Scientist: The target is a bacterial polymerase beta nucleotidyltransferase domain-containing protein: MKNIEDLKRFLISTFPEEEIILFGSRARGDASQHSDIDVAIRGKEKLKRALAEARFVIEESRLPYKVDLVDLSQAPYLETVIEKEGVVWH

The starting antibody Fv, numbered sequentially along each chain, is: VH: QVQLVQSGAEVKKPGASVKVSCKASGYDFEEDRSHWVRQAPGQGLEWMGNIYLEFDVANYAEKFKNRVTMTRDTSISTAYMELSRLRSDDTAVYYCARSRNILILDYWGQGTLVTVSS VL: DIVMTQSPLSLPVTPGEPASISCRSSQNSDDDDGYNNVEWYLQKPGQSPQLLIYKDSERASGVPDRFSGSGSGTDFTLKISRVEAEDVGVYYCFQSLDMKYTFGQGTKVEIK

Backbone model:
């Protein structure tokens, strides 16, 4: 996995039934070259196992960005941020 | 139509290696994961590992971690499992299986019998 | 590591009667509401395994509604409401937890 587009494809394959939303500086358009990639996952089900797998693969792929995957059901305070600035990936 | 076609049966001596292939058709090979599962004669299923095909990232069962290598050639839609330092108790049918979701092995190959004997 | 223990290991059944197979995980998890945790596979005689149930309770495509799955915590169950002759084979539960993937030892269902 070399870039953000690879990451997007990977996350869609891992979370096929969930919404995937980019947020933070990259969604706002004010990111630097090395800014973190902040991604929210919204689904009906608990995602602990799928998130663990996704984080493992991202770490082992040596993507040159820090990726923050967030389960929105565990971070409901982010819903206003997602509404304001979220970019839907899936 | 999704199909997984495995390489033919093999007979090996203890200490050798075996490499089993799994050719996929009927779907986009790179977007999925390939799993390897074995079954010794008269025994149950044993998960060996998987590989995330697009990104070449493997996760191995601890039992096999030092003897197994999982690879792929995306140009011919083929996954491989290589098991080294074979022992007689490695005699088994070896299956490949596809998942589009990490927990769902929805299509399976026909199996490859590997016999390890002196 | 995870051990998945199935019960019974052998299950002779009369056609038309119900059957029940238990699977117990050696390791409890915080997601142990049973949700999205266990798959069931059927291996008919001489065949490769086939997916039967996923996410504890969802039937795979083409699986008859006489098959149902349930469970939570460490305890999972597969039920067949009315066994048919085509249901013979070995049933396996399968769990992923902490990047470890484990099959149960199998339950052989056969017509008596």
């Amino acid at each position: 996995m070399k870039n953000i587009e690879d990451l997007k494809r990977f996350l869609i394959s891992t979370f096929p039934e969930e919404e995937i939303i980019l947020f933070g500086s990259r969604a706002r358009g004010d990111a630097s070259q090395h800014s973190d990639i902040d991604v929210a996952i919204r689904g009906k089900e608990k995602l602990k196992r799928a998130l663990a797998e996704a984080r493992f693969v991202i770490e082992e792929s040596r993507l040159p960005y820090k990726v923050d995957l967030v389960d929105l059901s565990q971070a409901p305070y982010l819903e206003t941020v997602i509404e304001k600035e979220g970019v839907v990936w899936h | 139509q999704v199909q997984l076609v495995q390489s033919g049966a093999e007979v090996k001596k203890p200490g050798a290696s075996v490499k089993v292939s799994c050719k996929a058709s009927g779907y986009d090979f790179e977007e999925d994961r390939s799993h390897w599962v074995r079954q010794a004669p008269g025994q149950g299923l044993e998960w060996m590992g998987n590989i995330y095909l697009e990104f070449d990232v493997a996760n191995y069962a601890e039992k096999f971690k030092n003897r197994v290598t999982m690879t792929r050639d995306t140009s011919i839609s083929t996954a491989y499992m290589e098991l080294s330092r074979l022992r007689s108790d490695d005699t088994a049918v070896y299956y490949c299986a596809r998942s589009r979701n990490i927990l769902i092995l929805d299509y399976w190959g026909q199996g490859t019998l590997v016999t390890v004997s002196s | 590591d995870i051990v998945m223990t199935q019960s019974p290991l052998s299950l002779p059944v009369t056609p038309g009667e119900p059957a029940s197979i238990s699977c117990r995980s050696s390791q409890n998890s915080d997601d142990d509401d049973g949700y999205n945790n266990v798959e069931w596979y059927l291996q008919k005689p001489g065949q490769s395994p086939q997916l039967l149930i996923y996410k504890d309770s969802e039937r795979a495509s083409g699986v008859p509604d006489r098959f149902s799955g349930s469970g939570s915590g460490t305890d999972f169950t597969l039920k067949i409401s009315r066994v048919e002759a085509e249901d013979v084979g070995v049933y396996y539960c399968f769990q992923s937890l902490d990047m470890k993937y484990t099959f149960g030892q199998g339950t052989k269902v056969e017509i008596k």

All structures and binding outcomes here are computed predictions, not measurements.

Heavy-chain Arg33 in CDR-H1 hydrogen-bonds to target Thr14 and forms a salt bridge with target Glu53. Is R33H harmful or helpful?

Colleague: Harmful, the prediction says, so it is dropped. The mutant cannot be placed reliably on the target. Histidine is shorter and mostly uncharged, so it probably cannot replace arginine's link to Glu53.

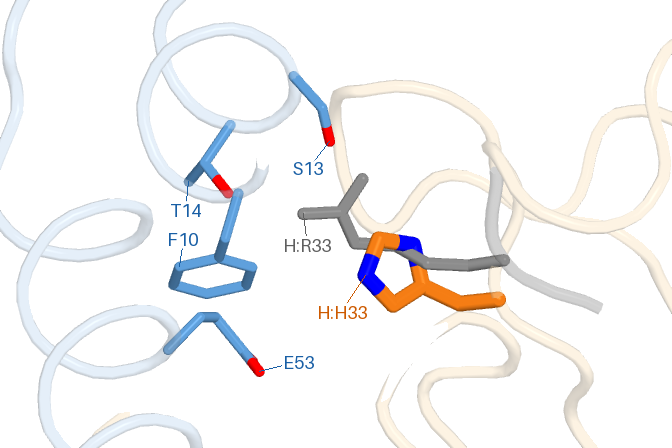
Heavy-chain R33H near target Phe10, Ser13, Thr14 and Glu53, with the old side chain gray, the new one orange and target residues blue. Throughout, dashed lines are the polar contacts of just the one model drawn; the text counts only contacts that most of the models share.

Scientist: Heavy-chain Glu31 in CDR-H1 grazes target Ser13. Does E31P improve binding, or is it a liability?

Colleague: It improves predicted binding and joins the parent sequence. Proline also just grazes Ser13, and light-chain Tyr35 loses contact with target Glu45, so contacts don't explain the gain. Proline may stiffen the loop.

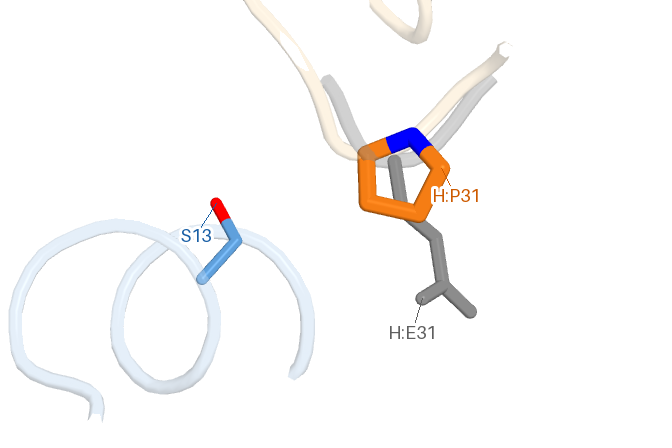
Heavy-chain E31P beside target Ser13.

Scientist: Light-chain Asn36 in CDR-L1 brushes target Arg49. Would N36L bind any differently from the parent sequence?

Colleague: No, essentially no differently in the model, so Asn36 stays. Leucine finds no lasting partner, which suggests this position contributes little.

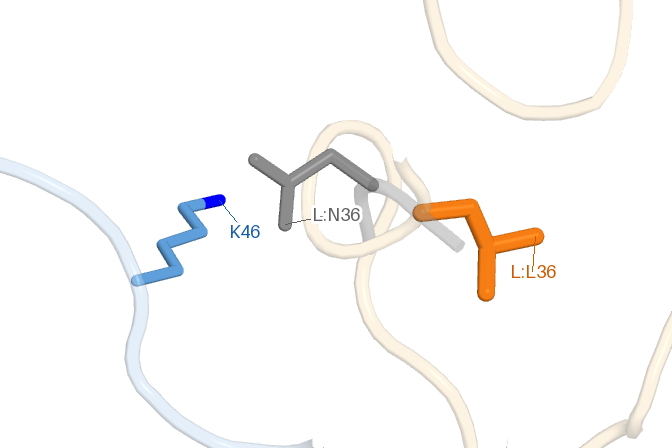
Light-chain N36L with target Lys46.

Scientist: Heavy-chain Ala58 in CDR-H2 lightly touches target Phe56, as light-chain Tyr35 in CDR-L1 does target Lys46. Which way does binding move with heavy-chain A58T plus light-chain Y35D?

Colleague: Upward: predicted binding improves, and both are kept. Thr58 remains marginal, while Asp35 rests against target Lys48. An acid plausibly suits this basic patch, but neither mutation can be credited alone.

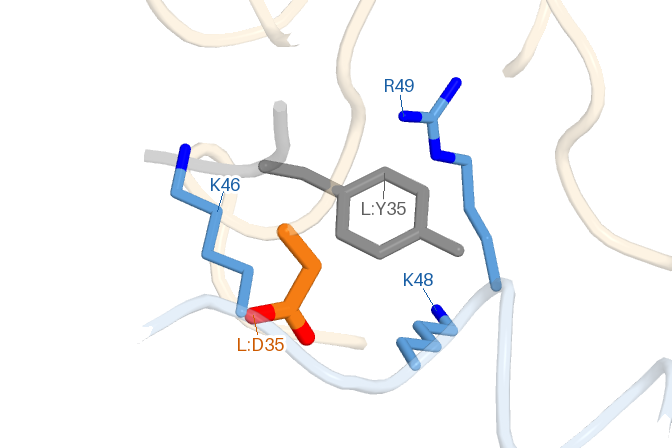
Light-chain Y35D with target Lys46, Lys48 and Arg49.

Scientist: Heavy-chain Phe55 in CDR-H2 lies against target Met1, Asp6 and Phe10. Is F55L harmful or helpful?

Colleague: Very harmful, by prediction, so Phe55 stays. Leucine retains Met1 and Phe10 but loses Asp6, and a new salt bridge from light-chain Lys55 to target Glu17 doesn't compensate. The site seems to need a broad aromatic ring beyond simple hydrophobicity.

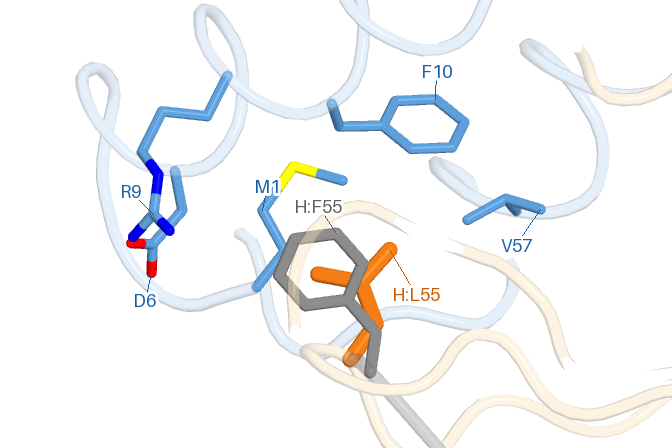
Heavy-chain F55L with target Met1, Asp6, Arg9, Phe10 and Val57.

Scientist: Next door, heavy-chain Glu54 forms a salt bridge with target Arg9. Does E54I improve binding, or is it a liability?

Colleague: It greatly improves predicted binding and is carried forward. Isoleucine nestles against the target helix at Asp6, Arg9 and Phe10. Heavy-chain Phe55 gains target Leu7 and Ser61, and heavy-chain Arg33 hydrogen-bonds to target Ser13, though some contacts with target Glu53 and Phe56 go. Covering nonpolar surface probably outweighs the salt bridge, especially as glutamate sat near the like-charged Asp6 in the starting design.

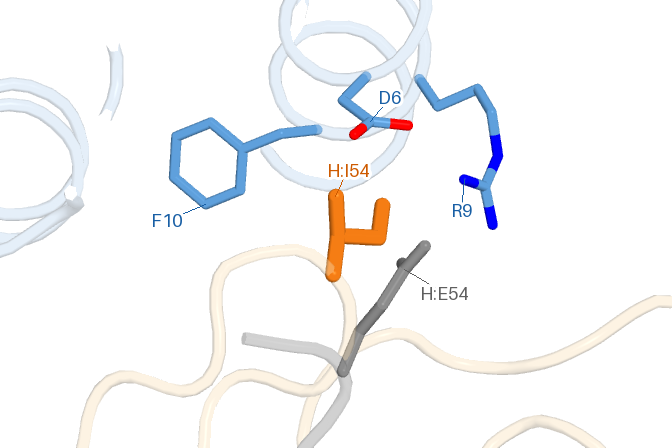
Heavy-chain E54I with target Asp6, Arg9 and Phe10.

Scientist: Heavy-chain Phe55 now contacts target Asp6, Leu7, Phe10, Val57, Ser61 and Leu63. Light-chain Asn36 skims target Arg49, and light-chain Lys55 in CDR-L2 has no regular partner. Would heavy-chain F55V with light-chain N36I and K55R bind any differently?

Colleague: Yes, far more weakly in the model, so none is kept. Val55 reaches only target Met1, although Ile36 settles against Arg49 and Arg55 grazes target Glu45. Losing the ring is the likeliest cause, given F55L.

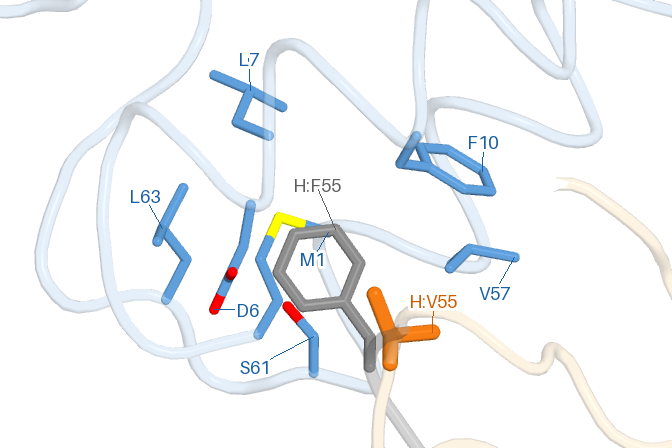
Heavy-chain F55V with target Met1, Asp6, Leu7, Phe10, Val57, Ser61 and Leu63.

Scientist: Heavy-chain Ile54 covers target Asp6, Arg9 and Phe10, light-chain Asp35 now has a backbone hydrogen bond with target Arg49, and light-chain Lys55 remains unengaged. Which way does binding go with heavy-chain I54L plus light-chain D35Y and K55R?

Colleague: Downward: predicted binding deteriorates, and the parent sequence stands. Leu54 keeps the same partners, Tyr35 loses the hydrogen bond, and Arg55 finds nothing steady. Heavy-chain Phe55 also loses target Leu7. Either the missing acid or leucine's different shape could be responsible.

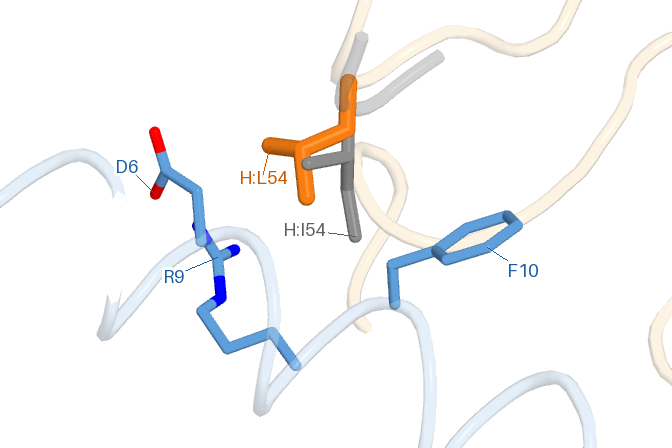
Heavy-chain I54L with target Asp6, Arg9 and Phe10.

Scientist: Heavy-chain Tyr52 in CDR-H2 hydrogen-bonds to target Glu53 and leans on target Val57, while heavy-chain Ile54 sits on the Asp6–Phe10 stretch. Is Y52E with I54D harmful or helpful?

Colleague: Severely harmful, as modelled, so both are discarded. Glu52 only brushes target Phe10 and Val57. Asp54 forms a salt bridge with Arg9 but gives up isoleucine's packing. That echoes the earlier glutamate at 54, though the effects aren't separated here.

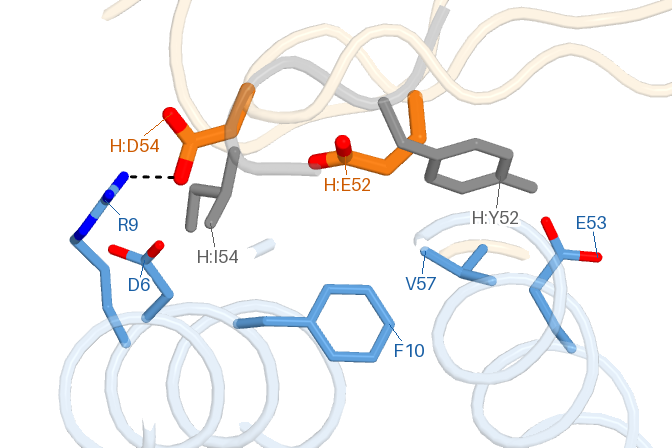
Heavy-chain I54D and Y52E with target Asp6, Arg9, Phe10, Glu53 and Val57.

Scientist: Light-chain Asn36 still just grazes target Arg49. In the current parent sequence, does N36L improve binding, or is it a liability?

Colleague: Neither; it's predicted to be neutral again and isn't adopted. Leucine also only grazes Arg49, presumably too peripheral to matter.

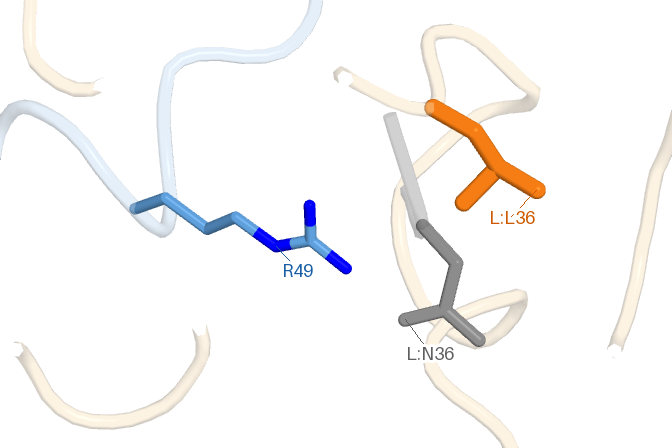
Light-chain N36L beside target Arg49.

Scientist: Heavy-chain Tyr52 contacts target Glu53 and Val57, and light-chain Tyr101 in CDR-L3 skims that glutamate. Would heavy-chain Y52E with light-chain Y101S bind any differently?

Colleague: No, about the same by prediction, so both tyrosines stay. Glu52 loses the hydrogen bond but lies against target Phe10 and Val57, while Ser101 makes no stable contact. This tolerance points to I54D as the main problem in the earlier pair.

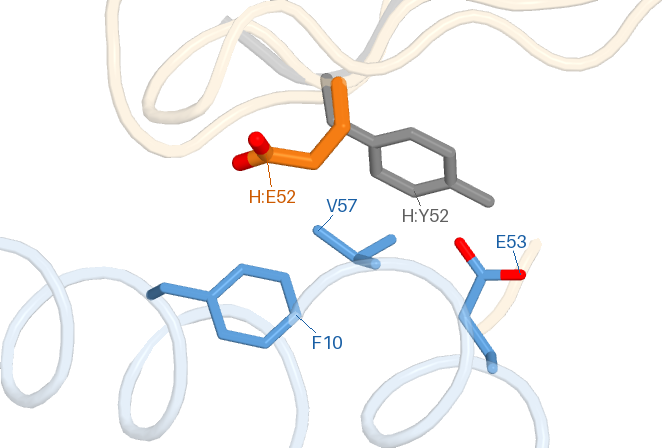
Heavy-chain Y52E with target Phe10, Glu53 and Val57.

Scientist: Light-chain Asn37 in CDR-L1 lightly touches target Arg49. In which direction does N37S shift binding?

Colleague: No shift is predicted, and the parent sequence is unchanged. Serine makes similarly slight contact, so a small polar replacement seems to cost little.

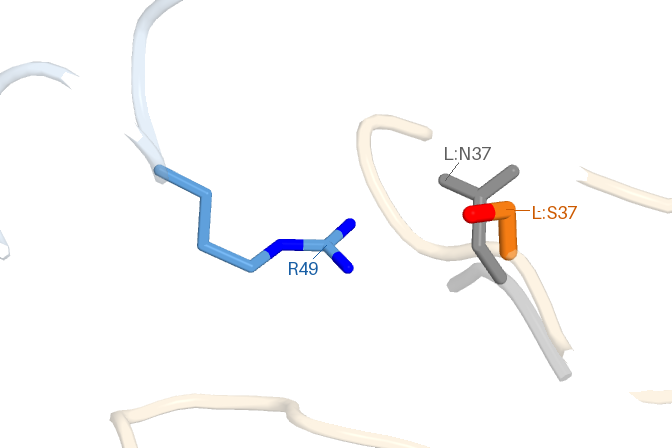
Light-chain N37S beside target Arg49.

Scientist: Heavy-chain Phe55 occupies the patch around target Phe10 and Leu63. In CDR-L3, light-chain Leu97 brushes target Arg49, and Tyr101 brushes target Glu53. Is heavy-chain F55K with light-chain L97M and Y101R harmful or helpful?

Colleague: Very harmful, computationally, and the mutant is dropped. No trustworthy arrangement of the complex emerges. Lysine in that largely nonpolar patch is the leading suspect, so this says little about the light-chain mutations.

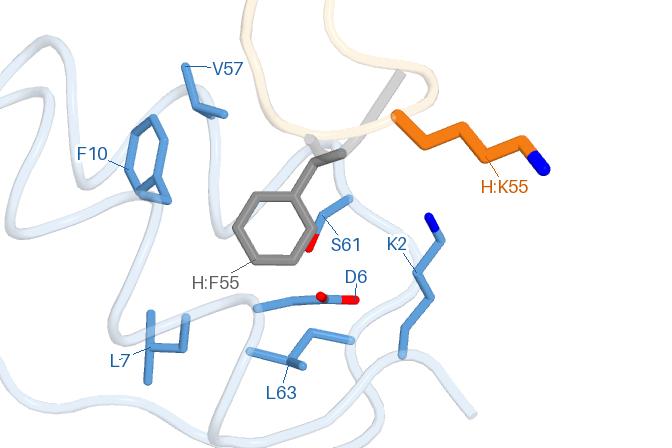
Heavy-chain F55K, overlaid on the parent sequence's pose, with target Lys2, Asp6, Leu7, Phe10, Val57, Ser61 and Leu63.

Scientist: Light-chain Asp33 in CDR-L1 holds target Lys46 through a salt bridge and a backbone hydrogen bond. Heavy-chain Phe55 and light-chain Leu97 sit as before. Does heavy-chain F55D with light-chain D33W and L97F improve binding, or is it a liability?

Colleague: It's a major predicted liability, so nothing carries over. Asp55 hydrogen-bonds to the backbone of target Met1 and Arg62 but abandons Phe10 and Leu63. Trp33 loses Lys46 and merely skims target Lys48, while Phe97 stays marginal. The lost ring and lost salt bridge may both contribute.

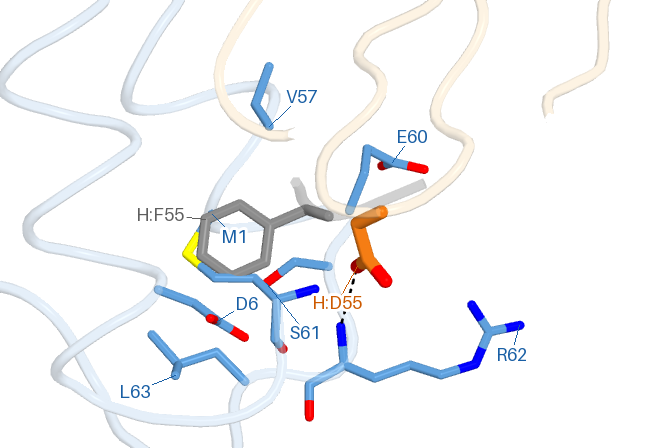
Heavy-chain F55D with target Met1, Asp6, Val57, Glu60, Ser61, Arg62 and Leu63.

Scientist: Heavy-chain Asn101 in CDR-H3 grazes target Ser13, light-chain Gly34 in CDR-L1 has no consistent partner, and light-chain Tyr101 skims target Glu53. Would heavy-chain N101G with light-chain G34V and Y101R bind any differently?

Colleague: Yes, more strongly in the model, and all three are kept. Gly101 forms a backbone-to-backbone hydrogen bond with Ser13, perhaps because glycine allows a closer approach. Val34 leans on target Arg49, Arg101 forms a salt bridge with Glu53, and light-chain Asp31 gains target Lys48. Each could help, but none is isolated.

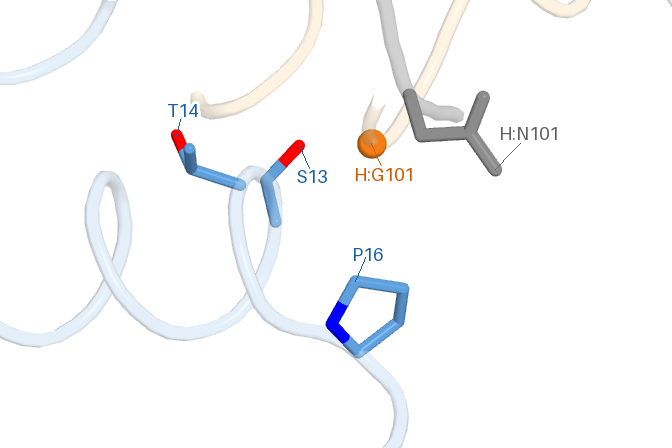
Heavy-chain N101G with target Ser13, Thr14 and Pro16.

Scientist: Which design is best overall?

Colleague: That last mutant, predicted to bind far better than the start. It carries heavy-chain E31P, E54I, A58T and N101G, and light-chain G34V, Y35D and Y101R: VH: QVQLVQSGAEVKKPGASVKVSCKASGYDFEPDRSHWVRQAPGQGLEWMGNIYLIFDVTNYAEKFKNRVTMTRDTSISTAYMELSRLRSDDTAVYYCARSRGILILDYWGQGTLVTVSS VL: DIVMTQSPLSLPVTPGEPASISCRSSQNSDDDDVDNNVEWYLQKPGQSPQLLIYKDSERASGVPDRFSGSGSGTDFTLKISRVEAEDVGVYYCFQSLDMKRTFGQGTKVEIK

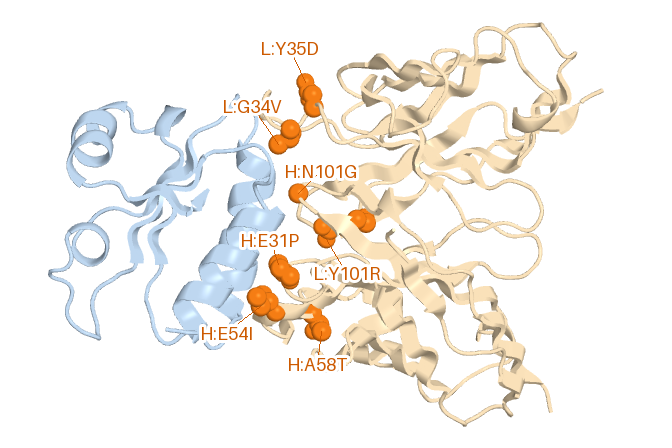
The final complex, with the target pale blue, the binder pale orange and side chains that differ from the start as orange spheres.

Scientist: What does this target want from a binder?

Colleague: The predictions favor a hydrophobic CDR-H2 against the helical face around target Phe10, with isoleucine at heavy-chain 54 and phenylalanine at 55. They also favor arginine at heavy-chain 33, linking target Ser13, Thr14 and Glu53.

With less certainty, since these came in combinations, they favor glycine at heavy-chain 101, arginine at light-chain 101 facing Glu53, valine at light-chain 34 against target Arg49, and CDR-L1 acids near target Lys46 and Lys48. Proline at heavy-chain 31 is favored without a clear contact explanation, while light-chain 36 and 37 appear tolerant.

Avoid histidine at heavy-chain 33, smaller or charged replacements for heavy-chain Phe55, and acids at heavy-chain 54, even when they offer a salt bridge.